# Fitting an antibody to a helical surface of At4g08455

This site on the Arabidopsis thaliana BTB/POZ domain-containing protein At4g08455 posed a problem of mixed chemistry. Its helices displayed methionine, phenylalanine and leucine side chains among glutamates, aspartates and lysines. An antibody had to cover the nonpolar groups without stripping water from charged neighbours and leaving them unpaired.

All structures and changes in binding described here came from computation, not from measurement.

Target sequence: MRCISCREEYLPRNAGTCKECYVEAGETEEELKREIDDLKAKVAFLRLSSSLDHGTSSTSRSFTDVVLIASEDNAGSPPIPAHKSVLVSRSPVFKAMLENEMEESLSGTIKISDVSYDALRTFVYYLYTAEACLDEQMACDLLVMSEKYQVKHLKSYCERFLVTKLSPDNSLMTYAFAHQHNAKHVLDAALSQIVENMDKLTKREEYMELVEKDPRLIVEIYEAYLSKQVNTAAGGTSTSKTS

Starting antibody Fv: VH: EVQLVESGAEVKKPGSSVKVSCKASGGTFSDYTISWVRQAPGQGLEWMGRIIPIYGTARYAQKFQGRVTITADESTSTAYMELSSLRSEDTAVYYCARSPGMKWKHGFDYWGQGTTVTVSS VL: QSALTQPASVSGSLGQSVTISCTGTSSDVGGHNYVSWYQQHPGKAPNLMIYDVSKRSGVSNRFSGSKSGNTASLTISGLQAEDEADYYCSSYTDSSKWVFGGGTKLTVL

Modelled complex:
Amino acid sequence: MRCISCREEYLPRNAGTCKECYVEAGETEEELKREIDDLKAKVAFLRLSSSLDHGTSSTSRSFTDVVLIASEDNAGSPPIPAHKSVLVSRSPVFKAMLENEMEESLSGTIKISDVSYDALRTFVYYLYTAEACLDEQMACDLLVMSEKYQVKHLKSYCERFLVTKLSPDNSLMTYAFAHQHNAKHVLDAALSQIVENMDKLTKREEYMELVEKDPRLIVEIYEAYLSKQVNTAAGGTSTSKTS
Amino acid sequence: EVQLVESGAEVKKPGSSVKVSCKASGGTFSDYTISWVRQAPGQGLEWMGRIIPIYGTARYAQKFQGRVTITADESTSTAYMELSSLRSEDTAVYYCARSPGMKWKHGFDYWGQGTTVTVSS
Amino acid sequence: QSALTQPASVSGSLGQSVTISCTGTSSDVGGHNYVSWYQQHPGKAPNLMIYDVSKRSGVSNRFSGSKSGNTASLTISGLQAEDEADYYCSSYTDSSKWVFGGGTKLTVL
Repeated sequence: MRCISCREEYLPRNAGTCKECYVEAGETEEELKREIDDLKAKVAFLRLSSSLDHGTSSTSRSFTDVVLIASEDNAGSPPIPAHKSVLVSRSPVFKAMLENEMEESLSGTIKISDVSYDALRTFVYYLYTAEACLDEQMACDLLVMSEKYQVKHLKSYCERFLVTKLSPDNSLMTYAFAHQHNAKHVLDAALSQIVENMDKLTKREEYMELVEKDPRLIVEIYEAYLSKQVNTAAGGTSTSKTS
Repeated sequence: EVQLVESGAEVKKPGSSVKVSCKASGGTFSDYTISWVRQAPGQGLEWMGRIIPIYGTARYAQKFQGRVTITADESTSTAYMELSSLRSEDTAVYYCARSPGMKWKHGFDYWGQGTTVTVSS
Repeated sequence: QSALTQPASVSGSLGQSVTISCTGTSSDVGGHNYVSWYQQHPGKAPNLMIYDVSKRSGVSNRFSGSKSGNTASLTISGLQAEDEADYYCSSYTDSSKWVFGGGTKLTVL
């Protein structure tokens, strides 16, 4: 029986891991737990947790110097007060906007179109805290905003969330979405789902609609399929097939 | 804060066409599928067709194939349904409804207010 | 076109529970299809209550969905006067098209 970690042979009564790898994994786990606790303490010190919620909920609303507005002017959504220093430190786009004497820098107001108030509020909260409460729609909205404002950390966070929500049922639409918004991690995961379920998905009307939209996307799916066939033949079986 | 706002009520003559608009706000328009569902007076809900804006493609219920055209304009976040060769039986309230992004097969989470189309001579 | 069968009406007394059935086939309810439920008050647009067997956010815990074989069910417990409405089920079928049930009128006694 071979150890699943180091691949050395050992007696079958051990649960697929030799004694030496089991002990080393335990020591590594404890070191990683200590590193996580240390990082949490550093994050707590650096975090702007006296952020918008504290700044908006009491008299501790000190020194905000800009407001963001979800621009549904007829809806009258509340302005979101923020700090220019936070916006510019988290986003090259806000940096260019606010440091170069543009209209937003002078007026102290940033209007953002095609976004709900809830999405904008969540976006701003993330700039302060690196946290967001996501569902599938919020993750898509924030991914689009993170691309627009070049907030790479938020884009990665949204992508990881969306990957956990992939299924065969949504893989084709998610693939098209990921292509449109340059979401590489989501794209790769959607491709994997499509390739693994290709027999069923190619029979669906949505597959034909994707062909109608852009045949180049289909070429990418088939290239991924061919790559998997080569890797499966090399890694999974000792038989080389000419078919 | 997602809203679907439809165009106003219409009175049409038999044989004419009607085009109803559905403006979506809140969220990224291309993340949705948009369906059109009608309801004749005293009757149930009847699905007419849908569009997937990110694909730009539409599919229709067989009953309406050849009479209905569903389109979308991503730049204005607006979907359109055009029904031609109107008959008195087409008198109904016409709803647009969205199916959310990754859960688009799960149902219609937001609905327009409905557009009453009356077909009479 | 109603492909899903619902009872035309159901009734229950305040505080009691009712269950509304939605019966289809293995290609629209019984397979890996999702069944959704909508409440519609007179003159209003339908309102989504249940995703598949899961409750929509913001909907009362009194509403629950279930599915067994080719039949989906909506259960409303603790009936209130405002629950009096029409209820529709819907699914996305294996033919890549939506269908609705014929609707059920709920009367609260």

Numbering runs sequentially along each chain and follows no antibody scheme. Antibody residues are labelled heavy or light, and residues without either label belong to the target.

## 1. Heavy G101Y

Heavy G101, in CDR-H3, only grazed the target's Q137 and M173, and this mutation gave it a large aromatic side chain. In silico, the variant's affinity declined steeply relative to the starting design, which remained the current lead.

The variant could not be placed reliably on the target, so its contacts were unknown. A rigid ring may have been too bulky for the space available.

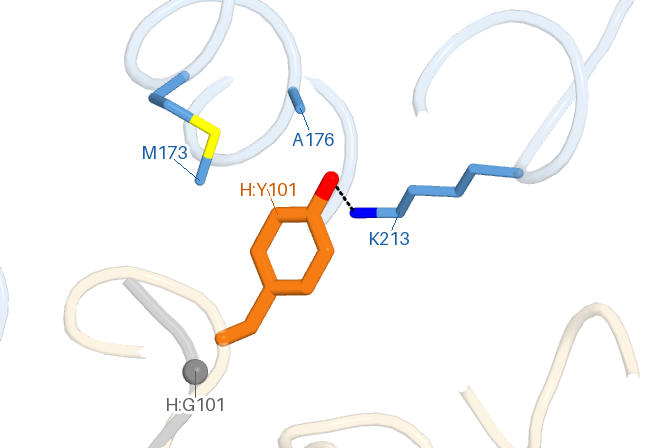
Heavy G101Y is shown near target M173, A176 and K213, with the earlier binder overlaid on the new pose, the old residue gray, the new one orange and target residues blue. Here and below, any dashes link polar atoms that lie close in one sampled model; the text goes by what most predictions agree on, which may be fewer bonds.

## 2. Light S96R

Light S96, in CDR-L3, rested against E205 and was exchanged for arginine. The bottom line on light S96R was much poorer predicted binding, and it was dropped.

No dependable model of the complex emerged. Arginine beside glutamate looks attractive on paper, but a spot that accommodated serine may have lacked room for so long a side chain.

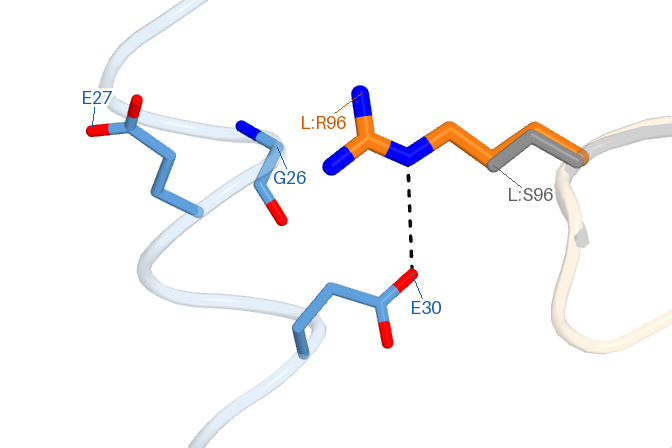
Light S96R is shown with target G26, E27 and E30, with the earlier binder overlaid on the new pose.

## 3. Heavy R59S

Heavy R59, in CDR-H2, lay against E205 and E209 and formed salt bridges with E205 and E212. Following heavy R59S, the antibody was expected to bind far less tightly, so the current lead stood.

The variant's position on the target was uncertain. Serine removed both reach and charge, which probably left this cluster of glutamates without an important partner.

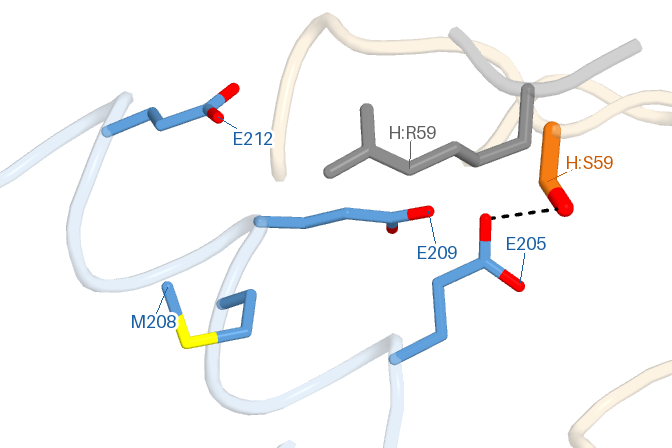
Heavy R59S is shown with target E205, M208, E209 and E212.

## 4. Heavy R50G

Heavy R50, also in CDR-H2, made a salt bridge with E209. Applied to the current lead, heavy R50G was predicted to be highly detrimental to binding, and the arginine was kept.

There was no trustworthy pose to inspect. Loss of the salt bridge was a plausible cause, although glycine could also have loosened the base of the loop.

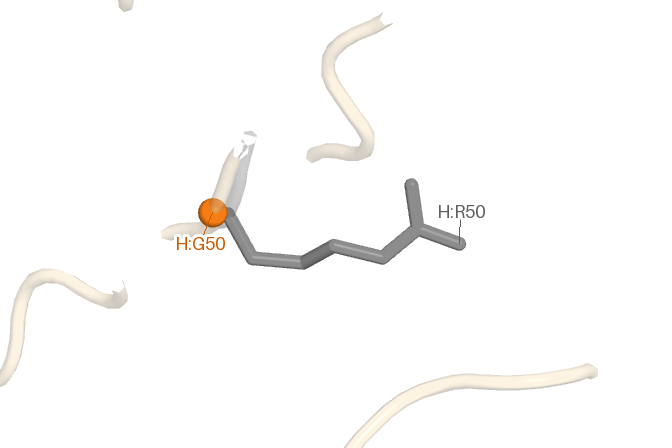
Heavy R50G is shown with the earlier binder overlaid on the new pose and no target residue near enough to draw.

## 5. Heavy G101M

Heavy G101, with its faint contact to Q137 and M173, was next changed to methionine. The computed affinity of this variant came out ahead, and it became the current lead.

Heavy M101 nestled against M173, T174 and F177. Nearby, heavy M102 gained contact with T174, and heavy W104 gained a hydrogen bond to the backbone of D169. Methionine is nonpolar, unbranched and flexible, so it could probably follow the contours of this largely hydrophobic patch where tyrosine could not.

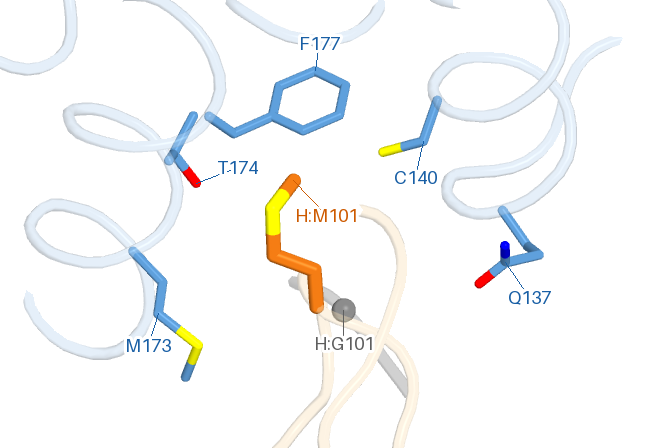
Heavy G101M is shown with target Q137, C140, M173, T174 and F177.

## 6. Heavy I52R

Heavy I52, in CDR-H2, made a nonpolar contact with M173. For modelled binding to the target, heavy I52R was neutral, and it was not carried forward.

The arginine still touched M173 and added a salt bridge to E209, while heavy T33 lost contact with M173 and heavy I54 with A176. Because E209 already had heavy R50 as a partner, another charge may have offered too little to outweigh the lost packing.

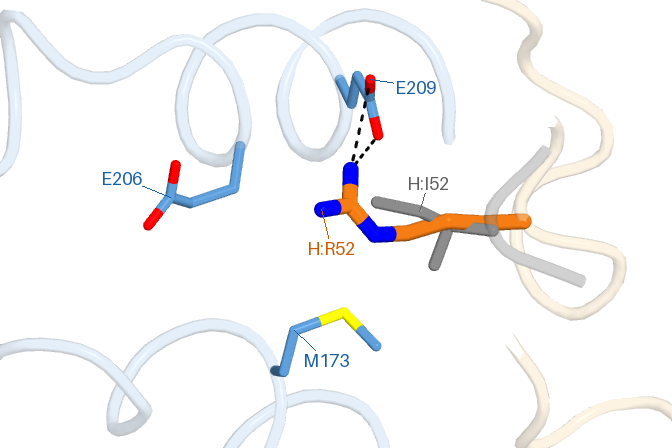
Heavy I52R is shown with target M173, E206 and E209.

## 7. Heavy Y55F and heavy M102F

Two residues became phenylalanine. Heavy Y55, in CDR-H2, had hydrogen-bonded to the backbone of L172 and M173 and touched M173, A176, E209, L210 and K213. Heavy M102, in CDR-H3, had sat among E136, L162, K165, N170 and T174. In silico, the variant's affinity was on par with the current lead, which was retained.

Heavy F55 gave up the hydrogen bonds but added packing against L172 and E206. Heavy F102 occupied much the same site as methionine and kept its backbone hydrogen bond to N170, while heavy K103 lost its salt bridge to E136. Both rings seemed tolerated, though opposing effects could have cancelled.

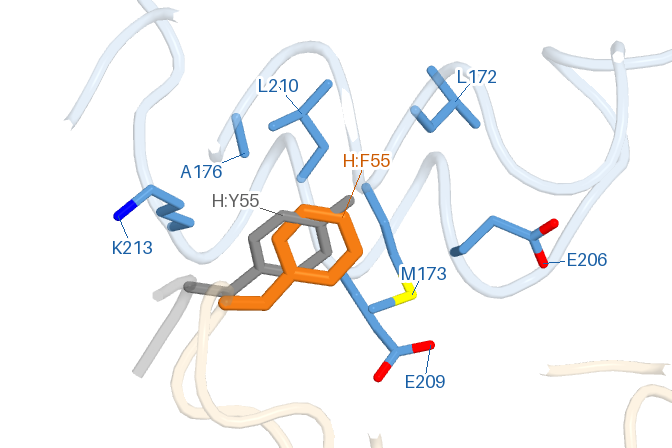
Heavy Y55F is shown with target L172, M173, A176, E206, E209, L210 and K213.

## 8. Heavy Y55M and light T93D

Methionine replaced the heavy Y55 ring that lay between M173 and L210, and aspartate replaced light T93, a CDR-L3 residue with no consistent target contact. The bottom line for this pair was essentially unaffected predicted binding, and neither mutation was kept.

Heavy M55 still reached M173, E209, L210 and K213, but lacked the A176 contact and the hydrogen bonds. Light D93 found no lasting partner on the target. The result again suggested that the tyrosine's hydroxyl was dispensable.

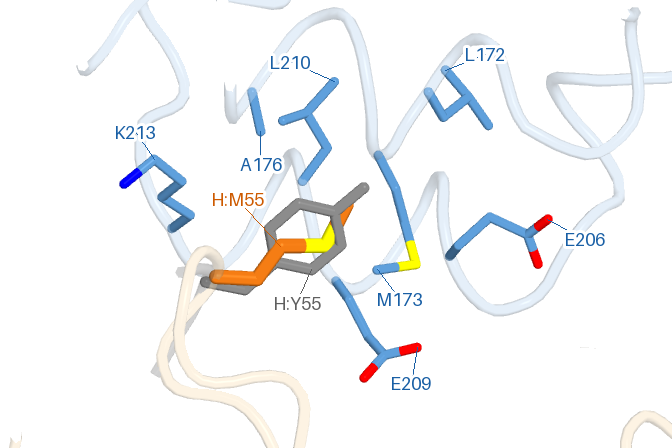
Heavy Y55M is shown with target L172, M173, A176, E206, E209, L210 and K213.

## 9. Heavy S30I and heavy Y55W

Heavy S30, in CDR-H1, only brushed F177, Q180 and H181 and became isoleucine. Heavy Y55, with its broad packing and hydrogen bonds to the target backbone, became tryptophan. Following these mutations, the antibody was expected to bind more tightly, and both entered the current lead.

Heavy I30 leaned on Q180. Heavy W55 lost the hydrogen bonds but covered all of tyrosine's packing partners plus L172 and E206. Heavy D31 also gained a hydrogen bond to H181 and no longer sat close to the like-charged D141. Greater burial and less repulsion may both have helped, but neither mutation could be credited alone.

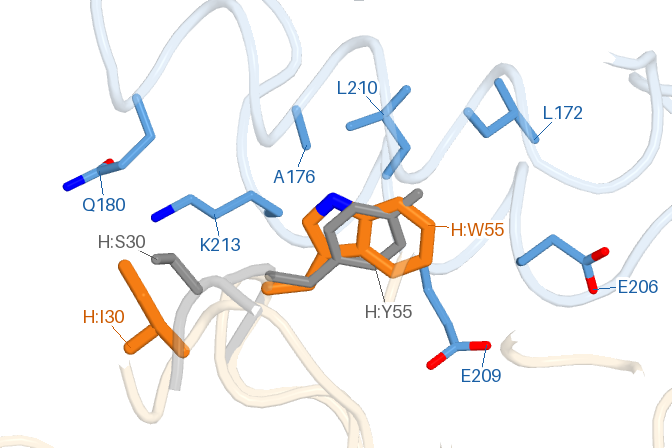
Heavy Y55W and heavy S30I are shown with target L172, A176, Q180, E206, E209, L210 and K213.

## 10. Heavy D31T and heavy W104Y

Heavy D31, in CDR-H1, touched F177 and hydrogen-bonded to H181. Heavy W104, in CDR-H3, lay against M173 and E206 and bonded to the backbone of D169. Applied together, heavy D31T and heavy W104Y were predicted to be neutral for binding, leaving the current lead unchanged.

Heavy T31 hydrogen-bonded to Q137 and touched C140 and F177. Heavy Y104 preserved tryptophan's contacts and added a hydrogen bond to E206. These gains may have been offset, since heavy I30 and heavy I54 lost contact with Q180 and heavy K105 lost a salt bridge to E206.

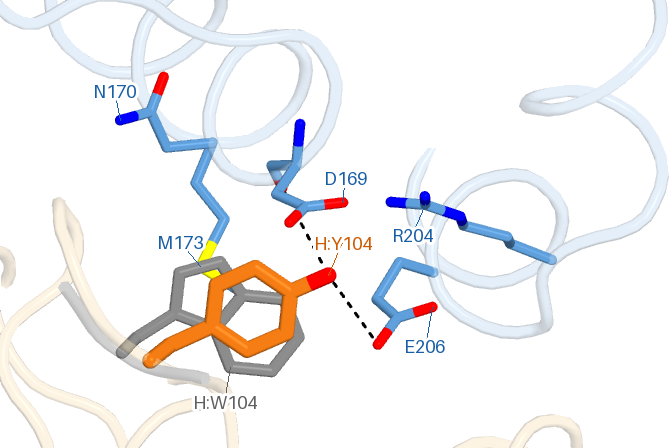
Heavy W104Y is shown with target D169, N170, M173, R204 and E206.

## 11. Heavy G27L

Heavy G27, in CDR-H1, skimmed the target loop of D114, V115 and S116 before its change to leucine. Set against the current lead, the variant's computed affinity probably came out behind, and the glycine stayed.

The leucine met Q137, and heavy G26 and heavy T28 formed new hydrogen bonds to E72 and D114, respectively. However, heavy I30 lost contact with Q180, heavy D31 its hydrogen bond to H181, and heavy I54 its contact with A176. Replacing the flexible glycine may have shifted the loop at the expense of more useful interactions.

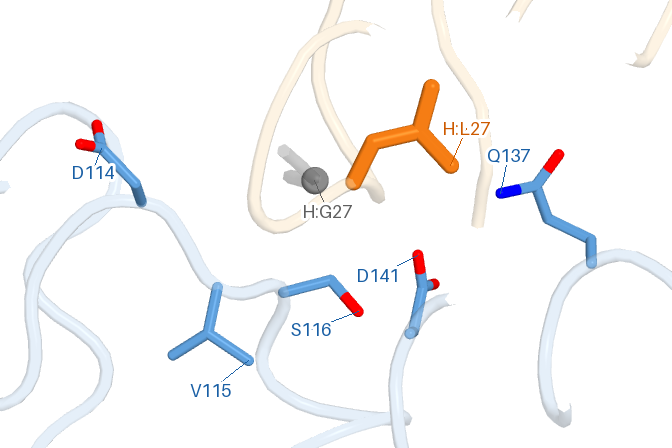
Heavy G27L is shown with target D114, V115, S116, Q137 and D141.

## 12. Heavy R59H

Heavy R59 still bridged to E205 and E212 and lay against E209. For predicted binding, heavy R59H was neutral, and it was not adopted.

Histidine kept only the packing against E205, while elsewhere heavy Y32 gained a hydrogen bond to D141. The two salt bridges therefore seemed dispensable in this background. Compared with the earlier serine variant, this hinted that reaching E205 mattered more than carrying a full charge.

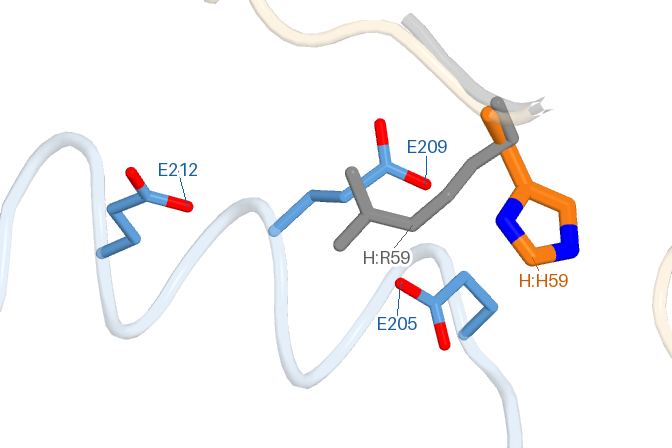
Heavy R59H is shown with target E205, E209 and E212.

## 13. Heavy M102G and light D94Q

Heavy M102, surrounded by E136, L162, K165, L166, N170 and T174, became glycine. Light D94, whose backbone hydrogen-bonded to R204 from CDR-L3, became glutamine. In silico, affinity declined sharply relative to the current lead, and the variant was set aside.

The modelling gave no reliable arrangement of the complex. Emptying the site that methionine had filled was the likeliest explanation, but a contribution from light D94Q could not be excluded.

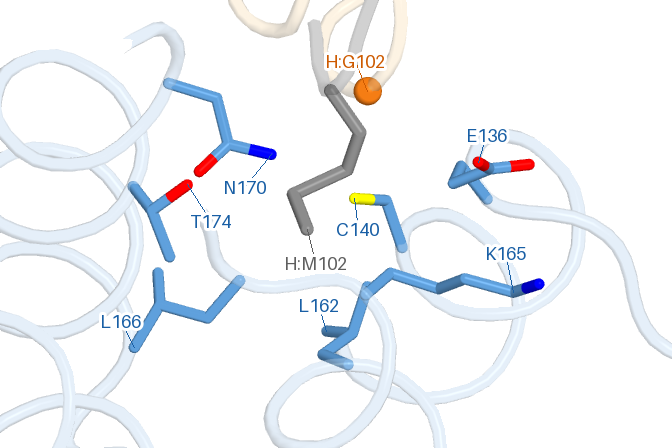
Heavy M102G is shown with target E136, C140, L162, K165, L166, N170 and T174.

## 14. Heavy R59K and heavy P100Q

Lysine replaced heavy R59, the partner of E205, E209 and E212. Glutamine replaced heavy P100, a CDR-H3 residue that scarcely reached Q137. The bottom line on this pair was slightly improved predicted binding, and the variant became the current lead.

Heavy K59 kept a salt bridge to E205, and heavy Q100 settled against Q137. Light T93 and light D94 lost their backbone hydrogen bonds to R204. The small gain may have come from closer contact with Q137 while E205 stayed engaged, although the two mutations were not tried separately.

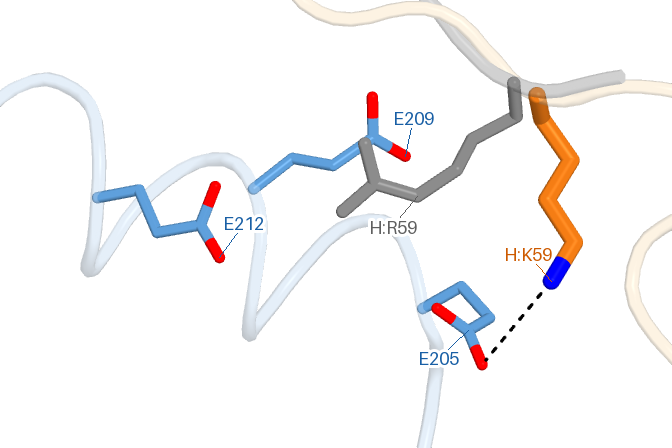
Heavy R59K is shown with target E205, E209 and E212.

## The resulting design and its lessons

Variant 14 was the best overall, with predicted binding far better than that of the starting design. It carried the heavy-chain mutations S30I, Y55W, R59K, P100Q and G101M, with the light chain unchanged.

Final sequence: VH: EVQLVESGAEVKKPGSSVKVSCKASGGTFIDYTISWVRQAPGQGLEWMGRIIPIWGTAKYAQKFQGRVTITADESTSTAYMELSSLRSEDTAVYYCARSQMMKWKHGFDYWGQGTTVTVSS VL: QSALTQPASVSGSLGQSVTISCTGTSSDVGGHNYVSWYQQHPGKAPNLMIYDVSKRSGVSNRFSGSKSGNTASLTISGLQAEDEADYYCSSYTDSSKWVFGGGTKLTVL

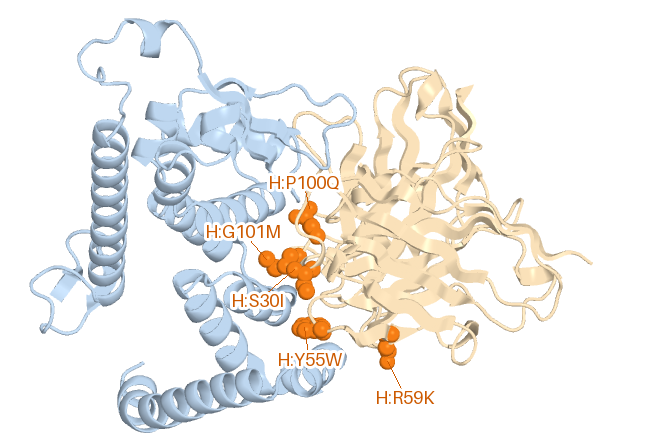
The whole final complex is shown with the target pale blue, the antibody pale orange and the side chains that differ from the start as orange spheres.

The predictions favored a nonpolar core built from CDR-H2 and CDR-H3. Flexible methionine at heavy 101, against M173, T174 and F177, was the only improvement traced to a single mutation. Heavy 102 appeared to need a substantial hydrophobic side chain beside L162 and L166. Heavy 55 accepted several large, mostly nonpolar residues, with tryptophan doing best when paired with isoleucine at heavy 30. At heavy 104, either tryptophan or tyrosine could cover M173 and donate a hydrogen bond to the backbone of D169.

Around that core, the favored designs met the target's acids with arginine at heavy 50 for E209, a side chain at heavy 59 long enough to reach E205, and lysines at heavy 103 and 105, which were never varied, for E136 and D169. Extra salt bridges or hydrogen bonds did not reliably improve predicted binding.

The predictions argued against cutting back heavy 50 or 59 to a very small residue, and probably heavy 102 as well. They also disfavored tyrosine at heavy 101, arginine at light 96 and, less certainly, leucine in place of the glycine at heavy 27.